A phenylalanine on a helix sat at the centre of the site on our target, an SCP2 domain-containing protein from Nocardiopsaceae, and the binder was a nanobody. Every structure here was predicted and every outcome inferred from those predictions, with nothing measured.

Target sequence: MSSIDTCLAGIEKVNQRILAQPDEKRRKYIRERSLSVEVPDLETVFDMRLTLDGLVDITHRPADRPAPRAQVRITVASEDLVALAEDRLDAAKAVFGRRVRIDASVGDLLRVRKLL

Starting nanobody: EVQLVESGGRLVRTGGSLRLSCAASGFTSPPLEMGWFRQAPGKEREVVAAISIVLDLKWHADFVKGRFTISRDNAKNTVYLQMNSLKPEDTAVYYCAASTSTDLSIAESAYAYWGQGTQVTVSS

Predicted complex (target, then binder):
């Protein structure tokens, strides 16, 4: 079990990968989206927005507190989140093994593939 | 009508190679995931490899890693399984399966569409 602070550091590592992309690529594939990352073992949801300036407005709340439904919804345990962010967990293994679940439109999934 | 048609199964010697093909047709929306499963006589069907078409990710079971490779041809709507270094224990009916769900998984229950299967037999 990883802490909330460790998960936030992981999210920031992912943010740095997004920000490392060329401006042209980000303009082409990023659509402004609300995102949530639900971490069931911490009973916590991280809310944020994906923008041309990366992941912004990162906050967290208890999972039982109501919030507007995000356009892109990710579910992942705390240790898997950190492992994915640190490239210690293979993305295909995580997706196919249901270690990470992504609920998004097909169009958004295709754009994520191109960006990352 | 959705159809998955496997081909390429045959008898090969231990150490041999084989390429299986799965042609998909009749989908109103393209499948989001396709996979290969196999079933040997008297055993439960098991996943061999999977590909997420939407995320362009490939997964292979540990017992075939390094020997089998899943791939696809977007232009032909076809998924392949390249099978190298074949062993007698690879003898099975190989099935192609597909899902139109964004909830990607290697579990058999996640696949709604199945082919009829193609027999692979590996002799000593």
């Amino acid at each position: 079990m990883s802490s909330i602070d460790t998960c936030l550091a992981g999210i920031e590592k992912v943010n740095q990968r997004i920000l490392a992309q060329p401006d042209e690529k980000r303009r082409k594939y990023i659509r402004e989206r609300s995102l949530s990352v639900e971490v069931p073992d911490l009973e916590t949801v991280f809310d944020m927005r994906l923008t041309l300036d990366g992941l912004v407005d990162i906050t967290h709340r208890p999972a039982d507190r109501p919030a507007p439904r995000a356009q892109v919804r990710i579910t992942v345990a705390s240790e898997d989140l950190v492992a994915l962010a640190e490239d210690r967990l293979d993305a295909a293994k995580a997706v196919f093994g249901r270690r990470v679940r992504i609920d998004a439109s097909v169009g958004d999934l295709l754009r994520v593939r191109k960006l990352l | 009508e959705v159809q998955l048609v496997e081909s390429g199964g045959r008898l090969v010697r231990t150490g041999g190679s084989l390429r299986l093909s799965c042609a998909a047709s009749g989908f109103t929306s393209p499948p989001l995931e396709m996979g290969w499963f196999r079933q040997a006589p008297g055993k439960e069907r098991e996943v061999v490899a999977a590909i997420s078409i939407v995320l362009d990710l490939k997964w292979h079971a540990d017992f075939v890693k390094g020997r089998f490779t899943i791939s696809r041809d977007n232009a032909k709507n076809t998924v392949y399984l390249q099978m190298n270094s074949l062993k007698p224990e690879d003898t099975a009916v190989y099935y192609c399966a597909a899902s139109t769900s964004t909830d990607l998984s290697i579990a058999e229950s996640a696949y709604a569409y199945w082919g009829q299967g193609t027999q692979v037999t590996v002799s000593s």

Numbering runs sequentially along each chain and follows no antibody convention. Initially, the target's F96 was surrounded by the binder's E33 in CDR1, A50, S52 and W59 in CDR2, and I106 in CDR3. Binder leucines and V54 covered nonpolar surface formed by target A92, V95, V106, L109 and L110. Target R98 met CDR3, while target R113 met CDR2.

The first trial combined E33Q in CDR1 with K58L in CDR2 and scored above the start. E33 had packed against target F96, which Q33 only grazed, and position 58 stayed at the fringe of target A92 and F96. Removing charges beside a nonpolar patch may have helped, but the contacts did not explain the gain. Both mutations were carried forward as the working design.

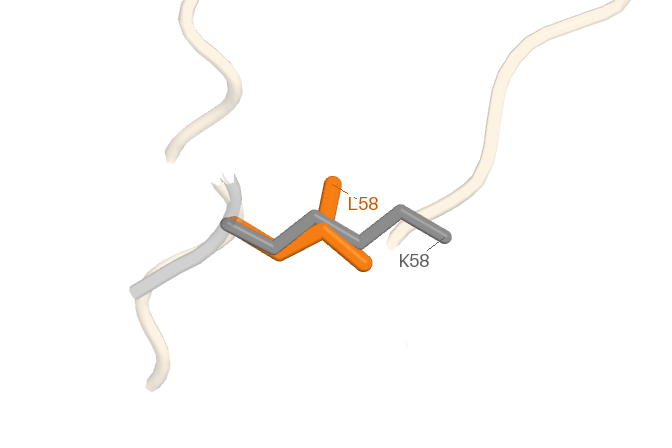
K58L, with the old side chain gray and the new one orange; target residues, blue in close-ups, are too distant to be drawn here. In every panel, a dashed line is a polar contact in that particular model; the discussion ignores those that don't recur across predictions.

Q33W with L104D scored far below the working design. Q33 had skimmed target F96 and L104, in CDR3, had rested on target V95, but the variant could not be placed reliably. An aspartate against valine would lose water without gaining a partner, and tryptophan might crowd the site, so either could have been responsible.

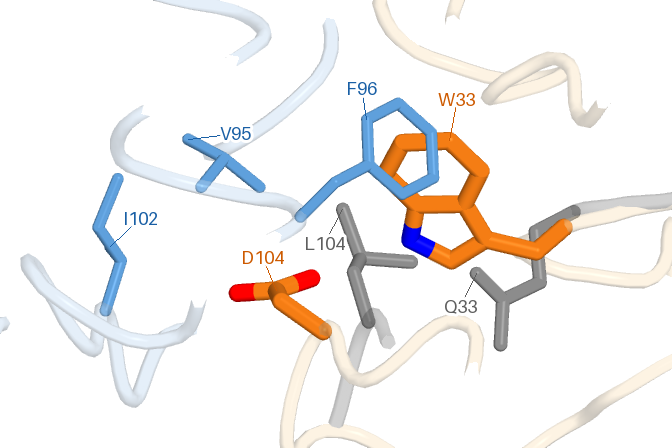
L104D and Q33W laid onto the earlier pose, with target V95, F96 and I102.

Next came I51Y and L55E, both in CDR2, and the pair underperformed badly in silico. I51 had been marginal to target F96, whereas L55 had lain against target V95 and L109. No convincing pose remained. I suspect the charge introduced into that greasy contact, although the tyrosine could also have disturbed the base of the loop.

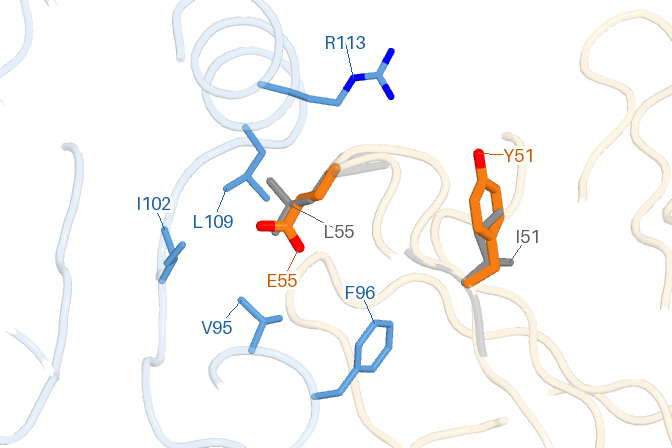
L55E and I51Y on the earlier pose, near target V95, F96, L109 and R113.

W59V in CDR2 and S105M in CDR3 together scored far below the working design. W59 had leaned on target F96 and S105 on target R98, and afterwards the docking was uncertain. Valine offers much less surface than an indole ring, while methionine may have needed more room than the serine left.

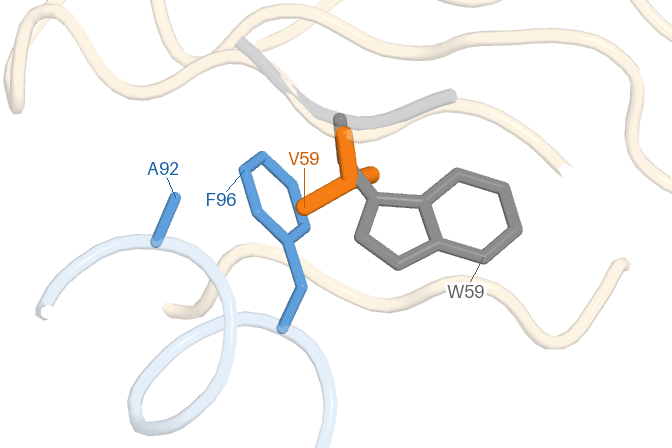
W59V superimposed on the earlier pose, beside target A92 and F96.

The fifth trial, S52M with D56G, underperformed heavily in silico. These CDR2 residues had touched target F96 and R113 respectively, and their replacements had no dependable placement. Methionine may have been too long for the space beside the ring, and glycine both removed an acid near arginine and could have loosened the loop.

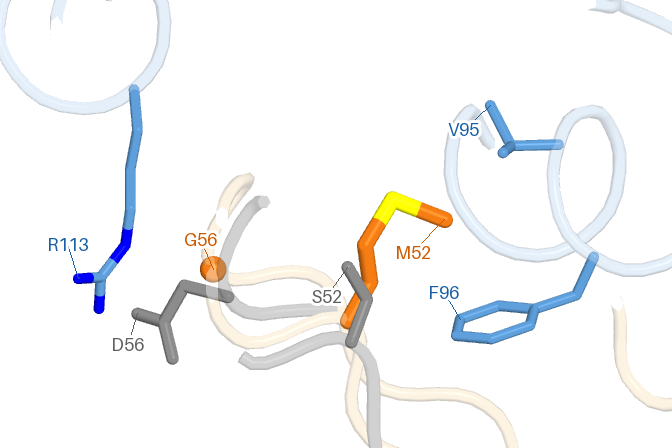
S52M and D56G with target V95, F96 and R113.

Pairing I53Q with L55W in CDR2 also gave a design that scored far below the working one. I53 had only brushed target R113, while L55 had fitted against target V95 and L109. With no trustworthy pose to inspect, I can only suggest that tryptophan, though hydrophobic, was a poor match for a space shaped for leucine.

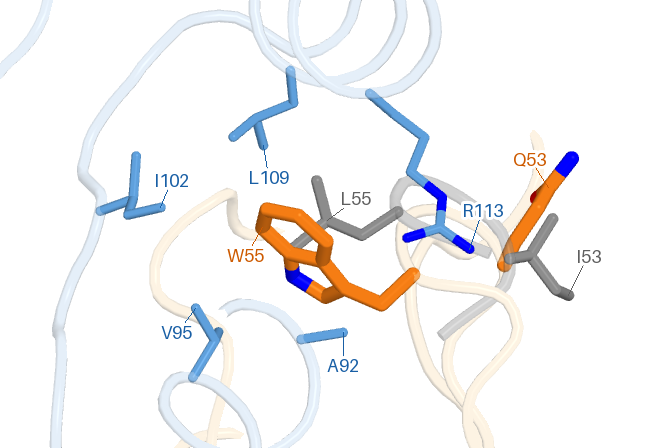
L55W and I53Q with target A92, V95, L109 and R113.

Q33G and T102G, in CDR1 and CDR3, underperformed by a wide margin in silico. They removed the side chains that had grazed target F96 and packed against target L109, and the complex became ill defined. Glycine supplies little surface and adds backbone freedom, so the loops may have become harder to hold in shape.

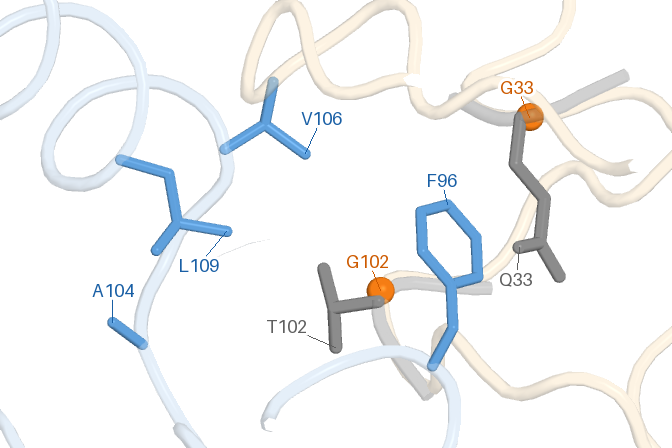
T102G and Q33G with target F96, A104, V106 and L109.

D56G returned alongside S52N, and this variant scored far below the working design. Where S52 had met target F96 and D56 had met target R113, no reliable arrangement emerged. A polar replacement at 52 had now fared poorly, like the nonpolar one, but both came with G56, which alone might explain the two results.

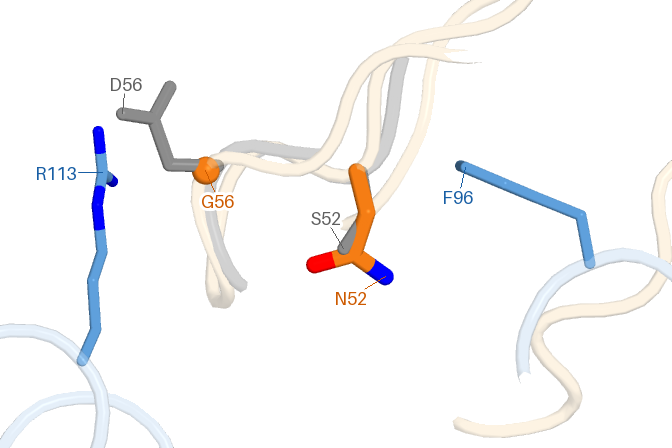
S52N and D56G with target F96 and R113.

In the ninth trial, S52Y with L57I underperformed severely in silico. S52 had sat against target F96, and L57, also in CDR2, had covered target A91, A92 and V95. The pose was lost even with D56 intact, which fits limited room at 52, though isoleucine's branching near the backbone might also have spoiled the fit against the helix.

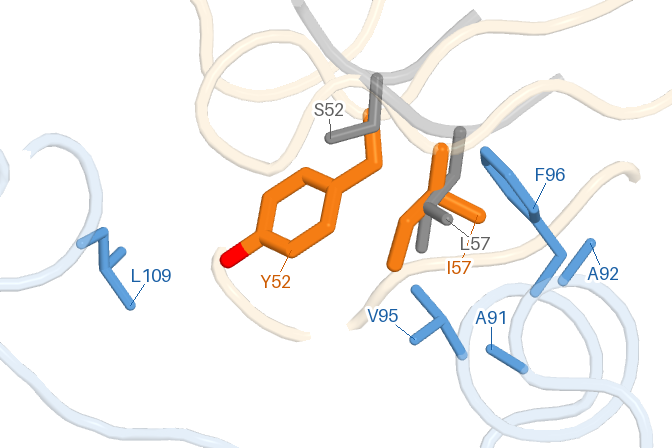
L57I and S52Y with target A91, A92, V95 and F96.

A50D plus L58F, again in CDR2, scored far below the working design. A50 had been in direct contact with target F96, while L58 hardly reached target A92 and F96. The variant found no clear orientation. A carboxylate pressed against the aromatic ring seems the likelier cause, but the two mutations were not separated.

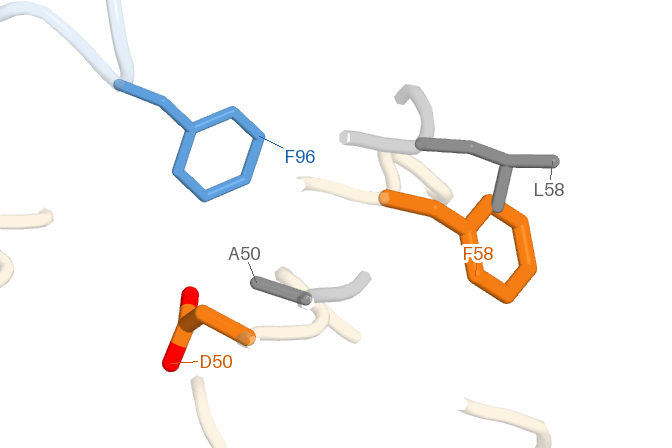
A50D and L58F with target F96.

L57F in CDR2 and L104F in CDR3 greatly outperformed the working design in silico. F57 covered target A91, A92 and V95, as the leucine had. F104 kept the contact with target V95 and extended to F96 and L109, and binder V54 gained a backbone hydrogen bond to target R113. The broader rings probably filled the nonpolar surface more completely, with F104 bridging its two helical stretches. Neither mutation was tried alone, so the credit belongs to the pair, and both entered the working design.

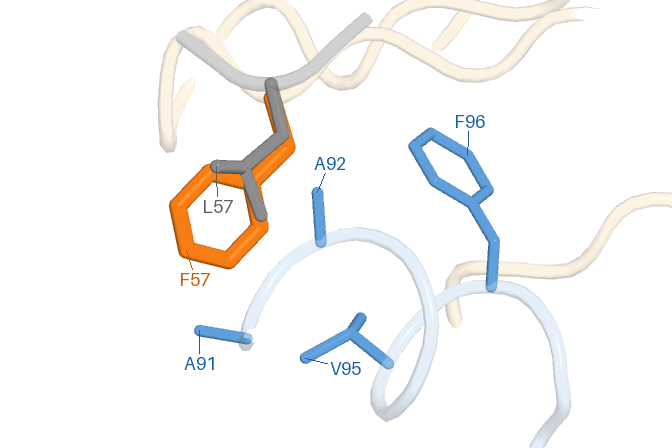
L57F with target A91, A92, V95 and F96.

Against this new working design, L55V with D103W scored far below. L55 had touched target L109, and D103 in CDR3 had formed a salt bridge with target R98. The nanobody now adopted a different pose, with V55 on target Q16. W103 lay against target I11, E12, N15 and I58 and hydrogen bonded to the backbone of the target's own L55. Losing the salt bridge may have released the original orientation, and the new contacts evidently did not compensate.

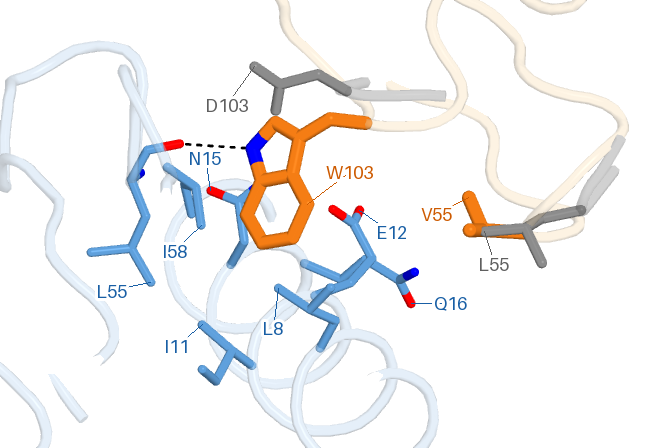
D103W and L55V, with the old binder laid onto the new pose, near target I11, E12, N15, Q16, L55 and I58.

The thirteenth trial, F57Y with S105L, underperformed sharply in silico. F57 had lain over target A91, A92 and V95, and S105 against target R98, but the variant had no credible pose. Tyrosine would bring a hydroxyl to a largely nonpolar patch, and leucine would add bulk beside the arginine.

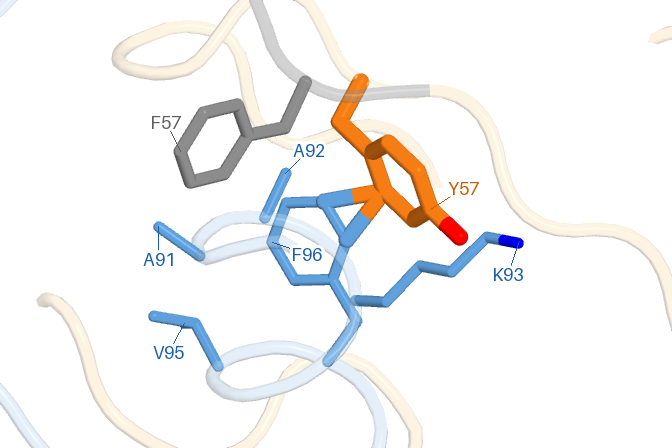
F57Y with target A91, A92, K93, V95 and F96.

W59K and F104Q left the variant scoring far below the working design. Both original rings had contacted target F96, with F104 also reaching V95 and L109, and without them the binder's position was unresolved. Flexible side chains with charged or polar tips were presumably poor substitutes for flat hydrophobic faces.

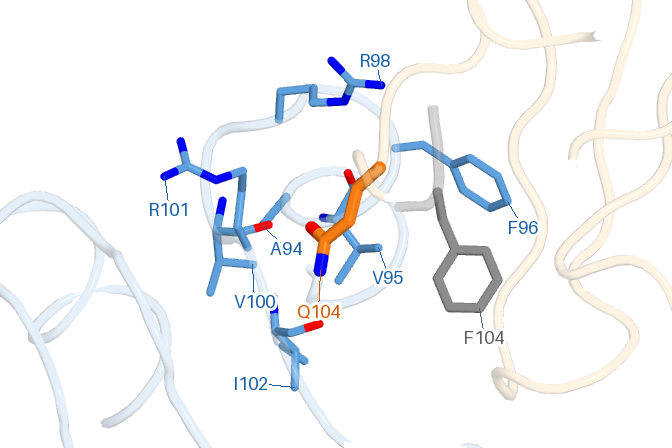
F104Q laid onto the earlier pose, with target V95, F96, R98 and I102.

S52P with S105F likewise underperformed greatly in silico. The serines had been tucked against target F96 and R98 respectively, and no secure docking survived their replacement. Proline restricts the backbone and removes an amide hydrogen, which could have reshaped CDR2, while phenylalanine may have overfilled the CDR3 position.

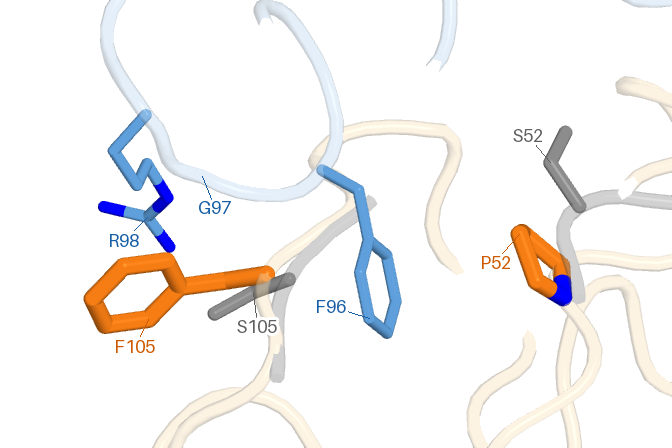
S105F and S52P with target F96, G97 and R98.

V54E in CDR2, combined with S105L, scored far below the working design. V54 had nestled against target L109 and L110, with a backbone hydrogen bond to R113, and S105 had adjoined target R98. One might expect a glutamate to pair with target R113, but no reliable pose supported that. It may have been stranded against the leucines, although S105L could equally account for the loss.

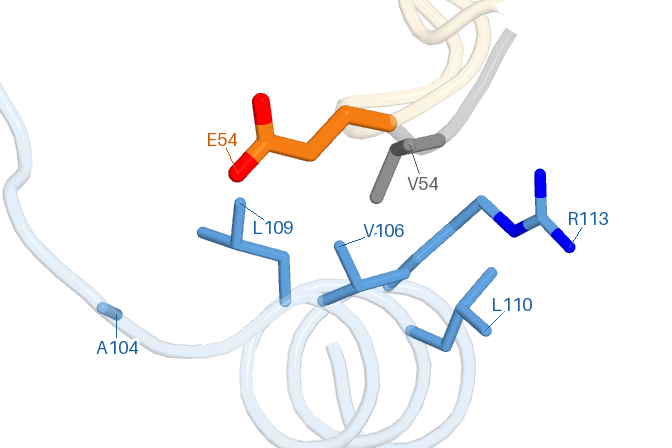
V54E on the earlier pose, with target V106, L109, L110 and R113.

Two CDR3 mutations, S105V and A110P, strongly underperformed in silico. V105 still packed against target R98, but P110 lacked even the light touch that A110 had made there. Elsewhere, binder A50 came off target F96 and binder T102 off target L109, while binder R72 left the like-charged target R113. Such scattered changes suggest a shift in how the nanobody was seated, perhaps from an altered CDR3 shape.

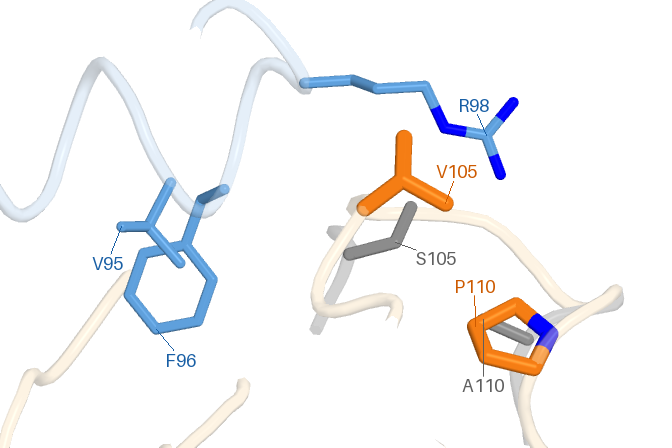
S105V and A110P with target V95, F96 and R98.

F57Y with F104L scored far below the working design. F57 had covered target A91, A92 and V95, F104 had spanned target V95, F96 and L109, and the variant could not be docked with confidence. Restoring L104 meant that it differed from the first trial's design only in having tyrosine for leucine at 57. Since that design had held a pose, tyrosine itself looks unwelcome here, plausibly because its hydroxyl lacked room or a partner.

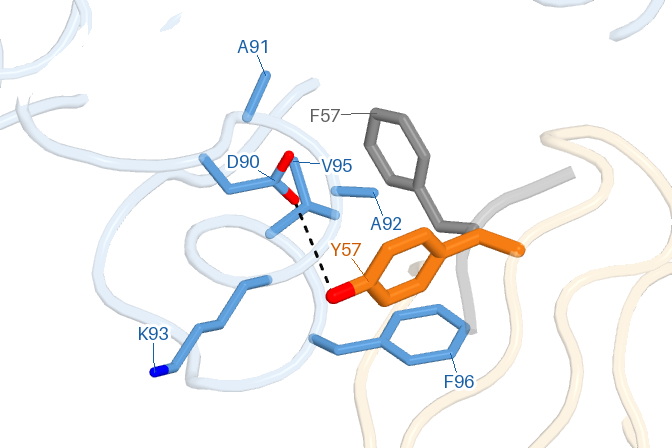
F57Y with target D90, A91, A92, K93, V95 and F96.

I51T and S105T together underperformed by a large margin in silico. I51 had scarcely met target F96, S105 had rested on target R98, and the threonine variant had no well-defined pose. The contacts say little about why. Threonine kept the hydroxyl at 105, so its extra methyl, or weaker support for CDR2 at 51, may have mattered.

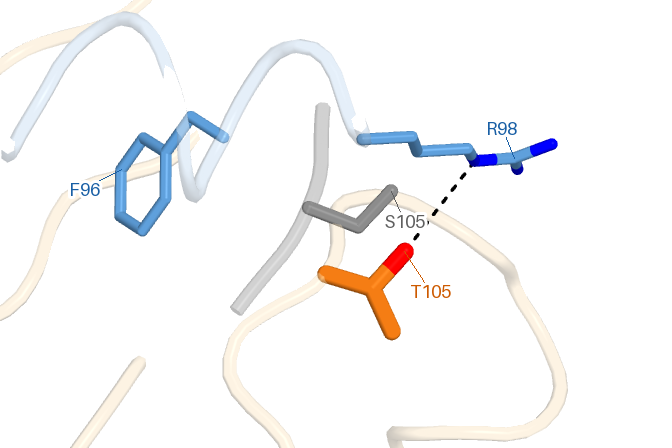
S105T with target F96 and R98.

The best design overall was that of the eleventh trial, carrying E33Q, L57F, K58L and L104F. It scored far above the start, with moderate confidence in its predicted interface.

Final nanobody: EVQLVESGGRLVRTGGSLRLSCAASGFTSPPLQMGWFRQAPGKEREVVAAISIVLDFLWHADFVKGRFTISRDNAKNTVYLQMNSLKPEDTAVYYCAASTSTDFSIAESAYAYWGQGTQVTVSS

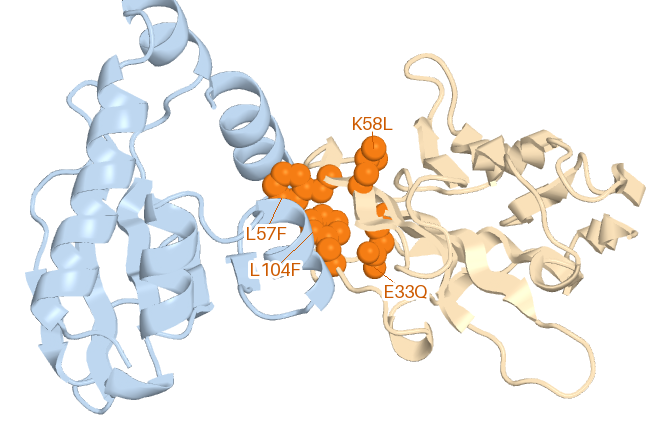
The whole final complex, with the target pale blue, the binder pale orange and side chains that differ from the start as orange spheres.

Taken together, the predictions favored close hydrophobic cover over the target's helical surface from A91 to F96 and across to L109 and L110. Phenylalanines at binder positions 57 and 104 did this best as a pair. Around target F96, the preferred design kept small residues at 50 and 52, a tryptophan at 59, and I106 with its backbone hydrogen bond, while neutral residues at 33 and 58 were jointly preferred to the original charges. Binder L32, V54, L55 and T102 covered the target's V106 to L110 stretch.

At the polar edges, the favored arrangement placed binder D103 and a small S105 against target R98, with backbone hydrogen bonds from binder I53 and V54 to target R113. Like charges remained close, binder K65 to target K93 and binder R72 to target R113, and neither binder position was varied. Because mutations came in pairs, most individual preferences are inferences. With that caution, the predictions argued against charges on the nonpolar patch, tyrosine at 57, extra bulk at 52 or 105, giving up the acid at 103, and new glycines or prolines in the binding loops.